An antibody Fv against a thioredoxin-like fold protein

The surface covered by this antibody Fv is built largely from loops, with the end of a helix and a little strand alongside, and it mixes prolines and other nonpolar side chains with exposed charges. It belongs to a thioredoxin-like fold domain-containing protein from Epsilonproteobacteria. All structures and changes in binding described here come from computation, not from measurement.

Target sequence: MYDACHPLKEGEILNGSHPEWPLFVLYIYGSKLECLKISKRIMCTLKHLPLRIKVFYNHDTLKAIDEGCGKDPCIKMNGKILFEGLIQAEEIKEIFEKLLKEKNE

Starting Fv: VH: EVQLQQSGTVLARPGASVKMSCEASGYTLTNSAFHWVKQRPGQGLEWIGAINPEEQLTSYIQKFKGKAKLTAVTSTTSVYMELSSLTNEDSAVYYCTLTDFVVAMAYWGQGTLVTVSA VL: EIVLTQSPVTLSVTPGDSVSLSCRASRDVSTYVHWFQQTSHESPRLLIKYASTLASGIPSRFSGSGSGTDFTLSINSVETEDFGMYFCQQFGSSPLTFGGGTKLEIK

This is the structural model for those sequences.
């Protein structure tokens, strides 16, 4: 196994062949290294869930501050901060499982 | 307020093809999928596949690959299913359904009855 | 493909009885199961989302539970409009699959 997980590239969609699953578009702010780390963790964690992920990166520190980010990395969805920092896989999983259930409660 | 209107009953001969339609009204959510579900008389539900009209992306269960073809026009809320090489086994009601945002099949059409007879 | 096995195939009850319907998955699907009701000659109706969440407009006598491979739909005090077919569906793995259904009928 040469690469079990990789950071998502812009234009790539995790689980992208499955239109039956919802798409989450993430904006990832931070340094290149931290964005790659969290992106790889997102991919590894979420590839087995019934969802799709598309990412956009922004490495501009001033832009991140303007977007309300206080940690590296900072992940936004729908104009709101979803989470910040290099959080653990289990916490990422809990966040997205909650998003999958959102609007039903 | 979302409503799905399907095309009318189809009578067909074995070996023919049929194309049916499903039109959504009251629906403005983007990046959602339409699903198609088969139900033979007095029997259960079978998932055929899904299409995302915005992405022009389809997925099928293996049994229906080559049997069913899902299409949509990108700028419309209408989707289509074509069934080919019809046999008696294709006689059924076919439902289109639409998921609400990140939710299950919340909206169902009234069904299109297809009857294949010699 | 994940197989969903529903039991019993038919359940005969008197209005007012409380019942439970079973759905078993061939592999772990976490909580990614929905339940549908189909009464008379109508289209299916979403009852339960994500194994346990009541869908909009569904009476509170319906409830769902389970995770992994074993799921239960419960109806507390069956009413006459509840007779019909009940289907589970998994969406944790592609392709999506339905169970074979349980017929709830009047005794």
């Amino acid at each position: 196994m040469y690469d079990a997980c990789h950071p998502l590239k812009e234009g790539e969609i995790l689980n992208g062949s499955h239109p039956e699953w919802p798409l989450f578009v993430l904006y990832i702010y931070g340094s290149k290294l931290e964005c790659l780390k969290i992106s790889k963790r997102i991919m590894c964690t979420l590839k087995h869930l019934p969802l799709r992920i598309k990412v956009f990166y922004n490495h501009d520190t001033l832009k991140a501050i303007d977007e309300g980010c206080g940690k590296d990395p900072c992940i936004k969805m729908n104009g709101k901060i979803l989470f910040e920092g290099l959080i653990q896989a289990e916490e990422i999983k809990e966040i997205f499982e909650k998003l999958l259930k959102e609007k039903n409660e | 307020e979302v409503q799905l209107q399907q095309s009318g009953t189809v009578l067909a001969r074995p070996g023919a093809s049929v194309k049916m339609s499903c039109e959504a009204s009251g629906y403005t959510l983007t990046n959602s999928a339409f699903h198609w579900v088969k139900q033979r008389p007095g029997q259960g539900l079978e998932w055929i596949g899904a299409i995302n009209p915005e992405e022009q992306l389809t997925s099928y269960i293996q049994k229906f690959k080559g049997k069913a073809k899902l299409t949509a026009v990108t700028s419309t809320t209408s989707v289509y299913m074509e069934l080919s090489s019809l046999t008696n086994e294709d006689s059924a009601v076919y439902y289109c359904t639409l998921t609400d945002f990140v939710v299950a099949m919340a909206y169902w059409g009234q069904g299109t009855l297809v009857t294949v007879s010699a | 493909e994940i197989v969903l096995t529903q039991s019993p195939v038919t359940l005969s009850v008197t209005p007012g009885d409380s019942v439970s319907l079973s759905c078993r998955a061939s592999r772990d699907v976490s909580t990614y199961v929905h339940w549908f009701q189909q009464t008379s000659h109508e289209s299916p109706r979403l009852l339960i989302k994500y194994a346990s969440t009541l869908a909009s407009g569904i009476p509170s006598r319906f409830s769902g539970s389970g995770s992994g491979t074993d799921f239960t739909l419960s109806i507390n005090s069956v009413e006459t409009e509840d007779f019909g077919m009940y289907f589970c569906q998994q969406f944790g793995s592609s392709p999506l699959t339905f169970g074979g259904g349980t017929k709830l009928e009047i005794k």

Binder residues carry H: for the heavy chain or L: for the light chain, and target residues have no prefix. Numbering runs sequentially along each chain and follows no antibody scheme.

In the starting complex, the target loop from S17 to W21 lies between the two chains. H:H35, H:W47 and H:A50 surround E20, H:L57 rests on S17 and P19, and H:S59 also meets P19. L:S94 hydrogen-bonds to H18 and E20, and the backbone of L:F91 to W21. Nearby, H:E55 forms a salt bridge with R52, while L:Y32 and L:F91 lie against P50. Toward the target's C-terminus, L:Y32 hydrogen-bonds to E97, L:Y50 covers L100 and K101, and H:F101 touches K103. Each variant is built on and compared with the baseline, the best design up to that point.

1. The H:F101L mutation is predicted to be roughly neutral for binding. In CDR-H3, the phenylalanine lies against K103, whereas the leucine meets the neighbouring N104. One contact with the target's polar tail replaces another, which suggests that an aromatic ring is not needed here. The starting design remains the baseline.

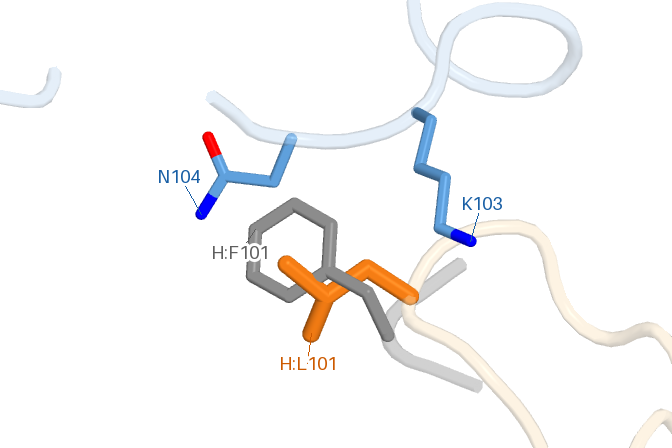
H:F101L near K103 and N104, with the old side chain in gray, the new one in orange and target residues in blue. The close-ups each come from a single predicted structure, whose polar contacts are dashed; the discussion ignores those that don't recur across predictions.

2. For H:V103Y, the model indicates improved binding. The valine in CDR-H3 makes no consistent contact, but the tyrosine reaches E20, W21 and P22. Aromatic rings sit well against proline and tryptophan, so the gain probably comes from covering surface that valine cannot reach. L:Y32 also gives up its hydrogen bond to E97 and gains contact with L100. This variant becomes the baseline.

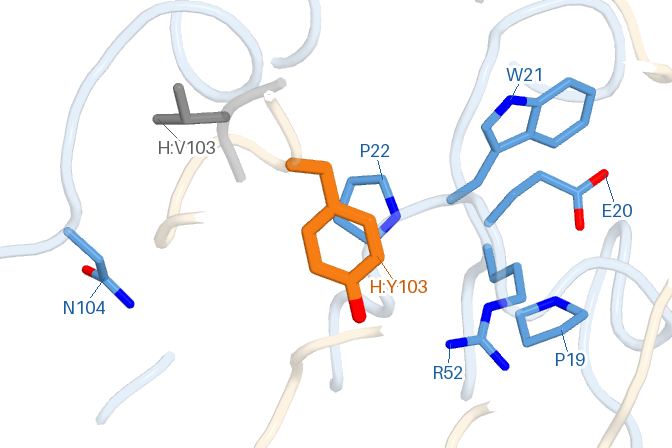
H:V103Y with P19, E20, W21 and P22.

3. With H:L57R, the binder is predicted to fall far below the baseline. The CDR-H2 leucine rests on S17 and P19. Arginine keeps the P19 contact and adds a hydrogen bond to the G16 backbone, but it loses S17 and brings a positive charge close to R52. Repulsion plausibly outweighs the new bond, and leucine stays.

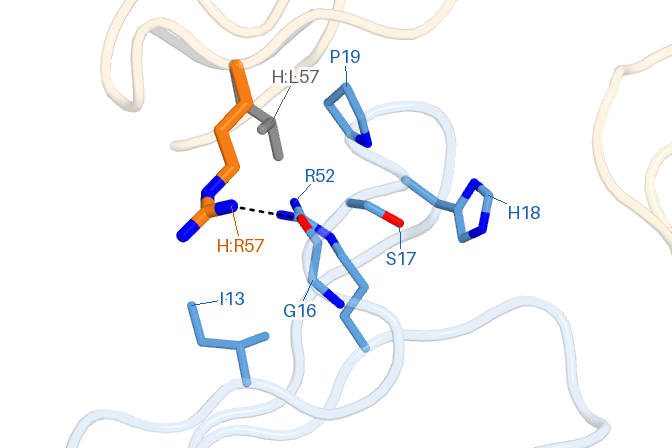
H:L57R with G16, S17, P19 and R52.

4. The H:E55W mutation is expected to hurt binding severely. It removes the CDR-H2 carboxylate that pairs with R52, and the variant has no reliable modelled pose. Tryptophan can stack on arginine in other settings, but here it seems a poor replacement for the opposite charge. The mutation is dropped.

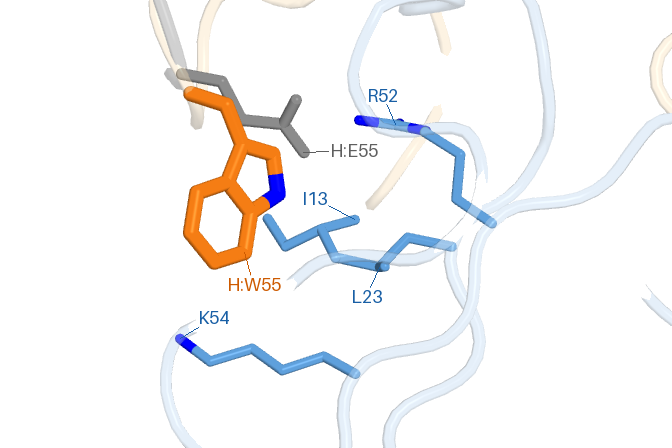
H:E55W with I13, L23, R52 and K54.

5. Modelling of H:E55Y indicates greatly impaired binding. The salt bridge to R52 is again lost, and again the complex cannot be placed with confidence. A smaller ring with a hydroxyl group evidently does not stand in for glutamate either, although charge and shape cannot be separated from these two aromatics. Glutamate is retained.

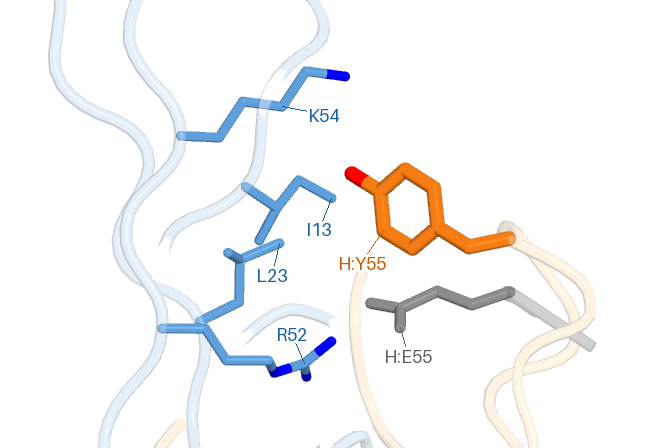
H:E55Y with I13, L23, R52 and K54.

6. Carrying H:A50I, the binder is predicted to underperform the baseline by a wide margin. The alanine methyl in CDR-H2 already touches E20, and with isoleucine no dependable pose emerges. A larger, branched side chain probably takes up room that E20 needs. Alanine is kept.

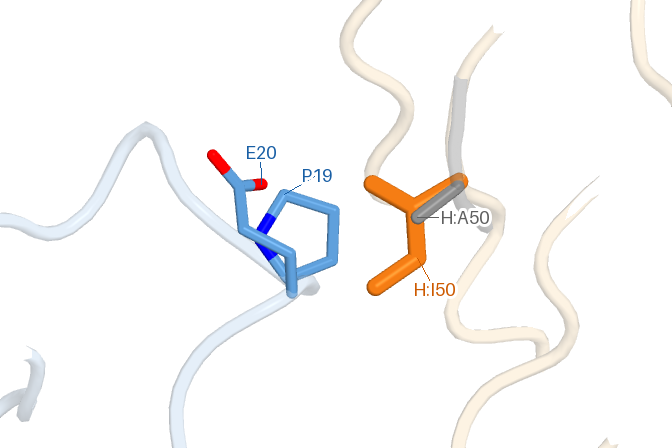
H:A50I with P19 and E20, the variant laid onto the earlier design's pose.

7. The H:Y103L mutation is computed to weaken binding sharply. Of the three residues that tyrosine covers, E20, W21 and P22, leucine reaches only P22. The backbone hydrogen bond from L:F91 to W21 and a contact between L:L96 and E20 also disappear, while the bond from L:Y32 to E97 returns. Taken with the valine result, this suggests that a nonpolar side chain is not enough, and that the long, flat ring helps seat the loop against both chains. Tyrosine stays.

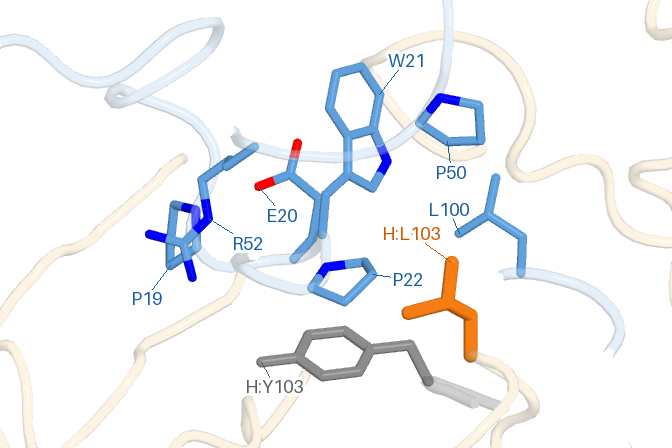
H:Y103L with E20, W21, P22 and P50.

8. For L:F91W, the prediction is impaired binding. The CDR-L3 tryptophan preserves both the backbone hydrogen bond to W21 and the contact with P50, and it additionally reaches L100. These contacts do not explain the decline, though the larger ring may fit less comfortably. Phenylalanine is retained.

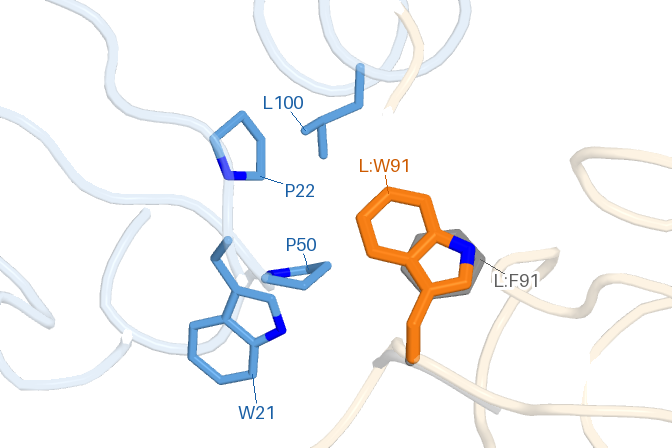
L:F91W with W21, P22, P50 and L100.

9. With H:N52D, the binder is expected to perform far worse than the baseline. The CDR-H2 asparagine only grazes P19 and R52, yet aspartate leaves the complex without a trustworthy pose. An acid near R52 might look attractive, and so slight an original contact does not account for the result. The amide may help shape its own loop, or a buried charge may be costly. Asparagine stays.

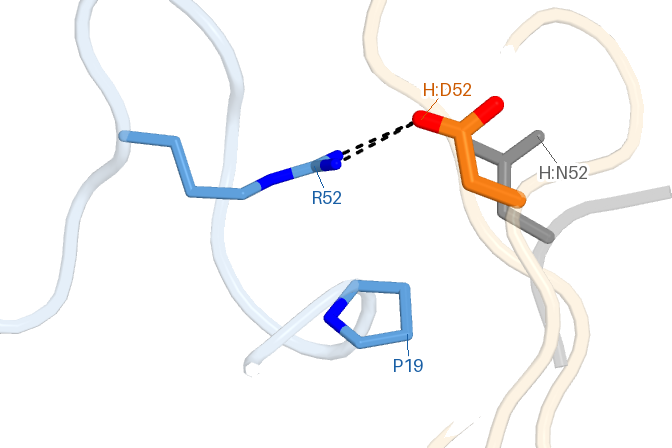
H:N52D with P19 and R52.

10. The combined H:F101L/L:S52D change is predicted to help binding. In the current baseline, neither H:F101 nor L:S52 holds a lasting contact with the target. The leucine now lies against K103 and E105, and the CDR-L2 aspartate forms a salt bridge with K101. The charge pair is an appealing explanation, since H:F101L alone is about neutral in variant 1. That comparison lacks H:Y103, however, and L:S52D is never tested alone, so the credit belongs to the pair. Both mutations enter the baseline.

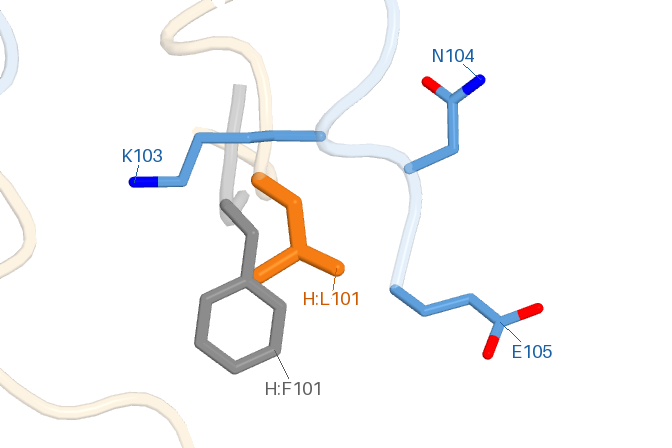
H:F101L with K103, N104 and E105.

11. For H:L57K/L:L96R, the model indicates much poorer binding. The original leucines touch S17 and P19, and E20, respectively, and the variant yields no credible pose. Lysine may meet the same repulsion from R52 inferred for arginine at H:57. In CDR-L3, arginine could in principle pair with E20 but may be too long for the space. Their effects cannot be separated, and both leucines remain.

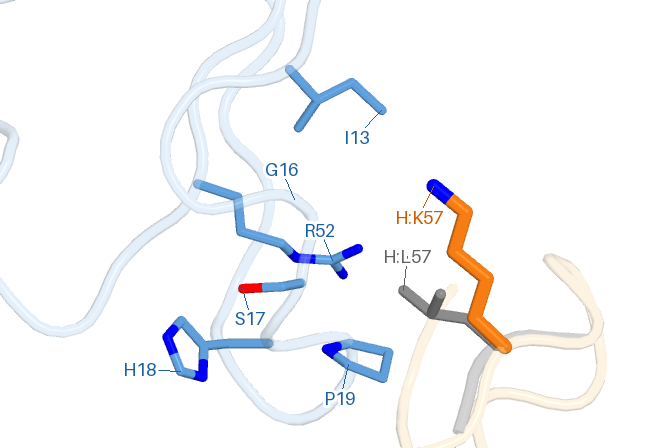
H:L57K with S17, P19 and R52.

12. Given H:L101F/H:V102R, the binder is predicted to trail the baseline by a large margin. The restored phenylalanine meets N104 in place of K103 and E105. At the next CDR-H3 position, valine touches K101 and K103, whereas arginine contacts K101 and E102 and hydrogen-bonds to the K101 backbone. Both positions thus lose K103, and a positive charge arrives beside lysines. Either could contribute, and neither mutation is kept.

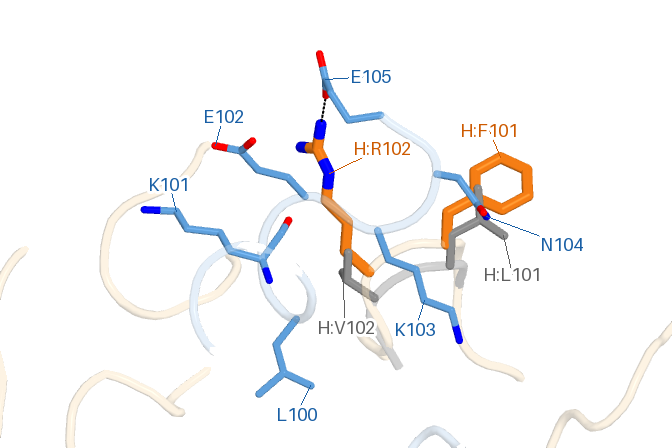
H:L101F/H:V102R with K101, E102, K103, N104 and E105.

13. The H:H35F/H:V102Y change is expected to hurt binding badly. Phenylalanine in CDR-H1 still touches E20, but lacks the ring nitrogens that make histidine a suitable neighbour for a carboxylate. The tyrosine keeps K103 and loses K101, and L:S94 no longer rests against H18. Lost polarity, added bulk or both may be responsible. The baseline is unchanged.

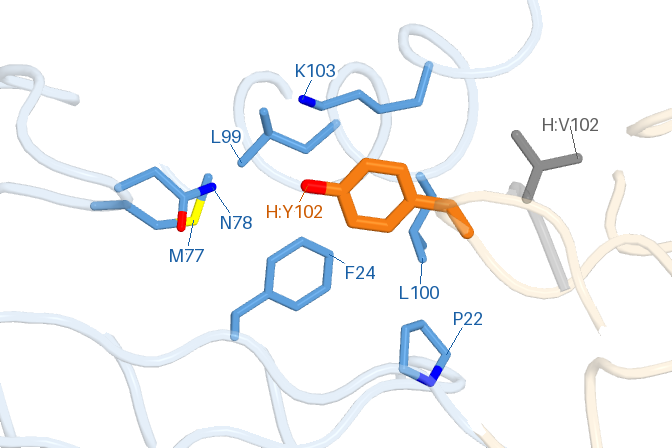
H:V102Y with P22, L99, L100 and K103.

14. Modelling of H:E55Q points to impaired binding. Glutamine has nearly the shape of glutamate and still hydrogen-bonds to R52, but cannot form a salt bridge. The predicted loss is smaller than those for the aromatics on the earlier baseline. Together, the three substitutions suggest that a flexible polar side chain preserves part of the interaction and that the negative charge adds to it. Glutamate stays.

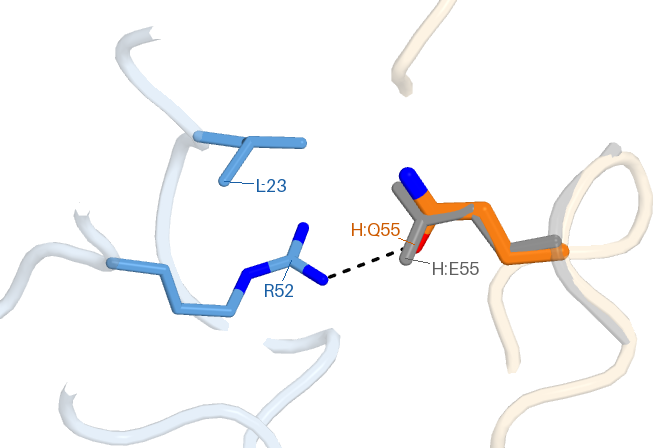
H:E55Q with L23 and R52.

15. With H:V102Y/L:F91L, the binder is computed to underperform the baseline heavily. The tyrosine leaves K101 and lies along E102, K103 and N104, hydrogen-bonding to the backbone of the last two. The leucine keeps the backbone bond to W21 but loses P50, and H:Y103 loses E20 and W21. New bonds to the tail apparently do not make up for contacts lost at the centre, though neither mutation can be blamed alone. Both are discarded.

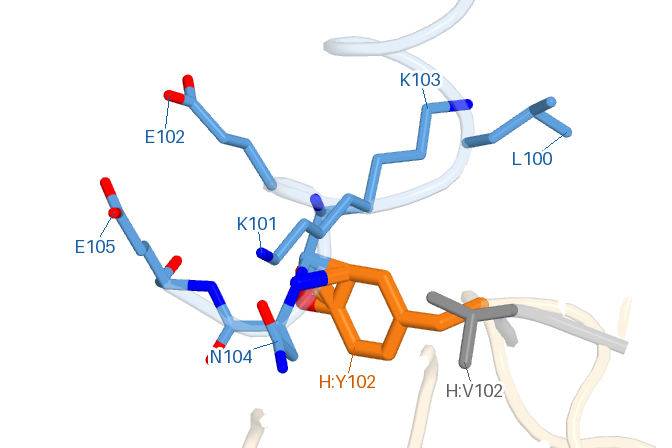
H:V102Y with K101, E102, K103 and N104.

16. The L:Y32R mutation is predicted to hurt binding. The CDR-L1 tyrosine covers a nonpolar patch formed by L49, P50 and L100. With arginine, the Fv adopts a different pose, in which the new side chain hydrogen-bonds to the G68 backbone. The ring therefore seems to help hold the binder at its original site, and it is retained.

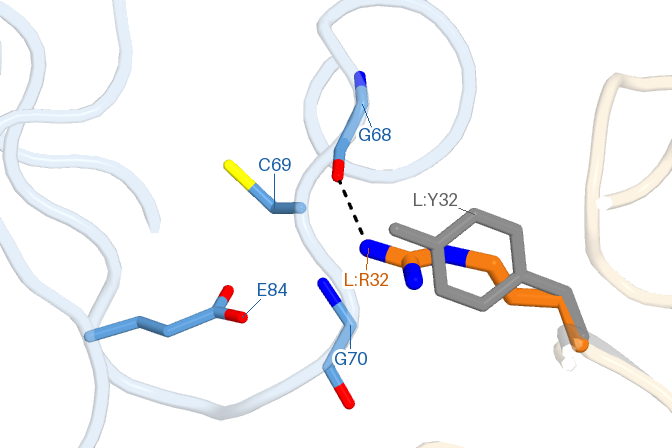
L:Y32R with G68, C69, G70 and E84, the old binder laid onto the new pose.

The best design overall is variant 10, which differs from the start by H:F101L/H:V103Y/L:S52D. It is predicted to bind far better than the starting Fv, and its interface is modelled with moderate confidence.

Final Fv: VH: EVQLQQSGTVLARPGASVKMSCEASGYTLTNSAFHWVKQRPGQGLEWIGAINPEEQLTSYIQKFKGKAKLTAVTSTTSVYMELSSLTNEDSAVYYCTLTDLVYAMAYWGQGTLVTVSA VL: EIVLTQSPVTLSVTPGDSVSLSCRASRDVSTYVHWFQQTSHESPRLLIKYADTLASGIPSRFSGSGSGTDFTLSINSVETEDFGMYFCQQFGSSPLTFGGGTKLEIK

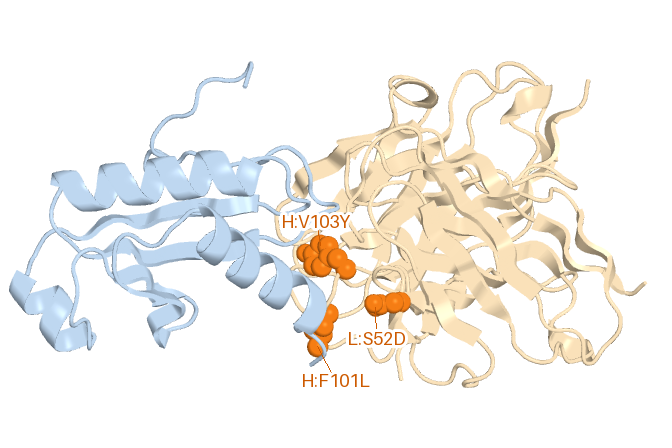
The whole final complex, with the target in pale blue, the binder in pale orange and the side chains that differ from the start as orange spheres.

Against this target, the predictions favor a close fit around the loop from S17 to P22. Tyrosine at H:103 spans E20, W21 and P22, a small residue at H:50 leaves room for E20, and leucine at H:57 covers S17 and P19. Asparagine is preferred to aspartate at H:52. The patch around P50 favors tyrosine at L:32 and phenylalanine at L:91. Among the charges, R52 favors glutamate at H:55, while an aspartate at L:52 facing K101 is favored together with leucine at H:101. H:H35, H:V102 and L:L96 are best left in place, although the evidence for them comes only from paired mutations.

The predictions argue against extra bulk at H:50 or L:91, positive charge near R52, an uncharged residue at H:55, and giving up the rings at H:103 or L:32. They also give no reason to trade contact with the central loop for additional hydrogen bonds to the C-terminal tail.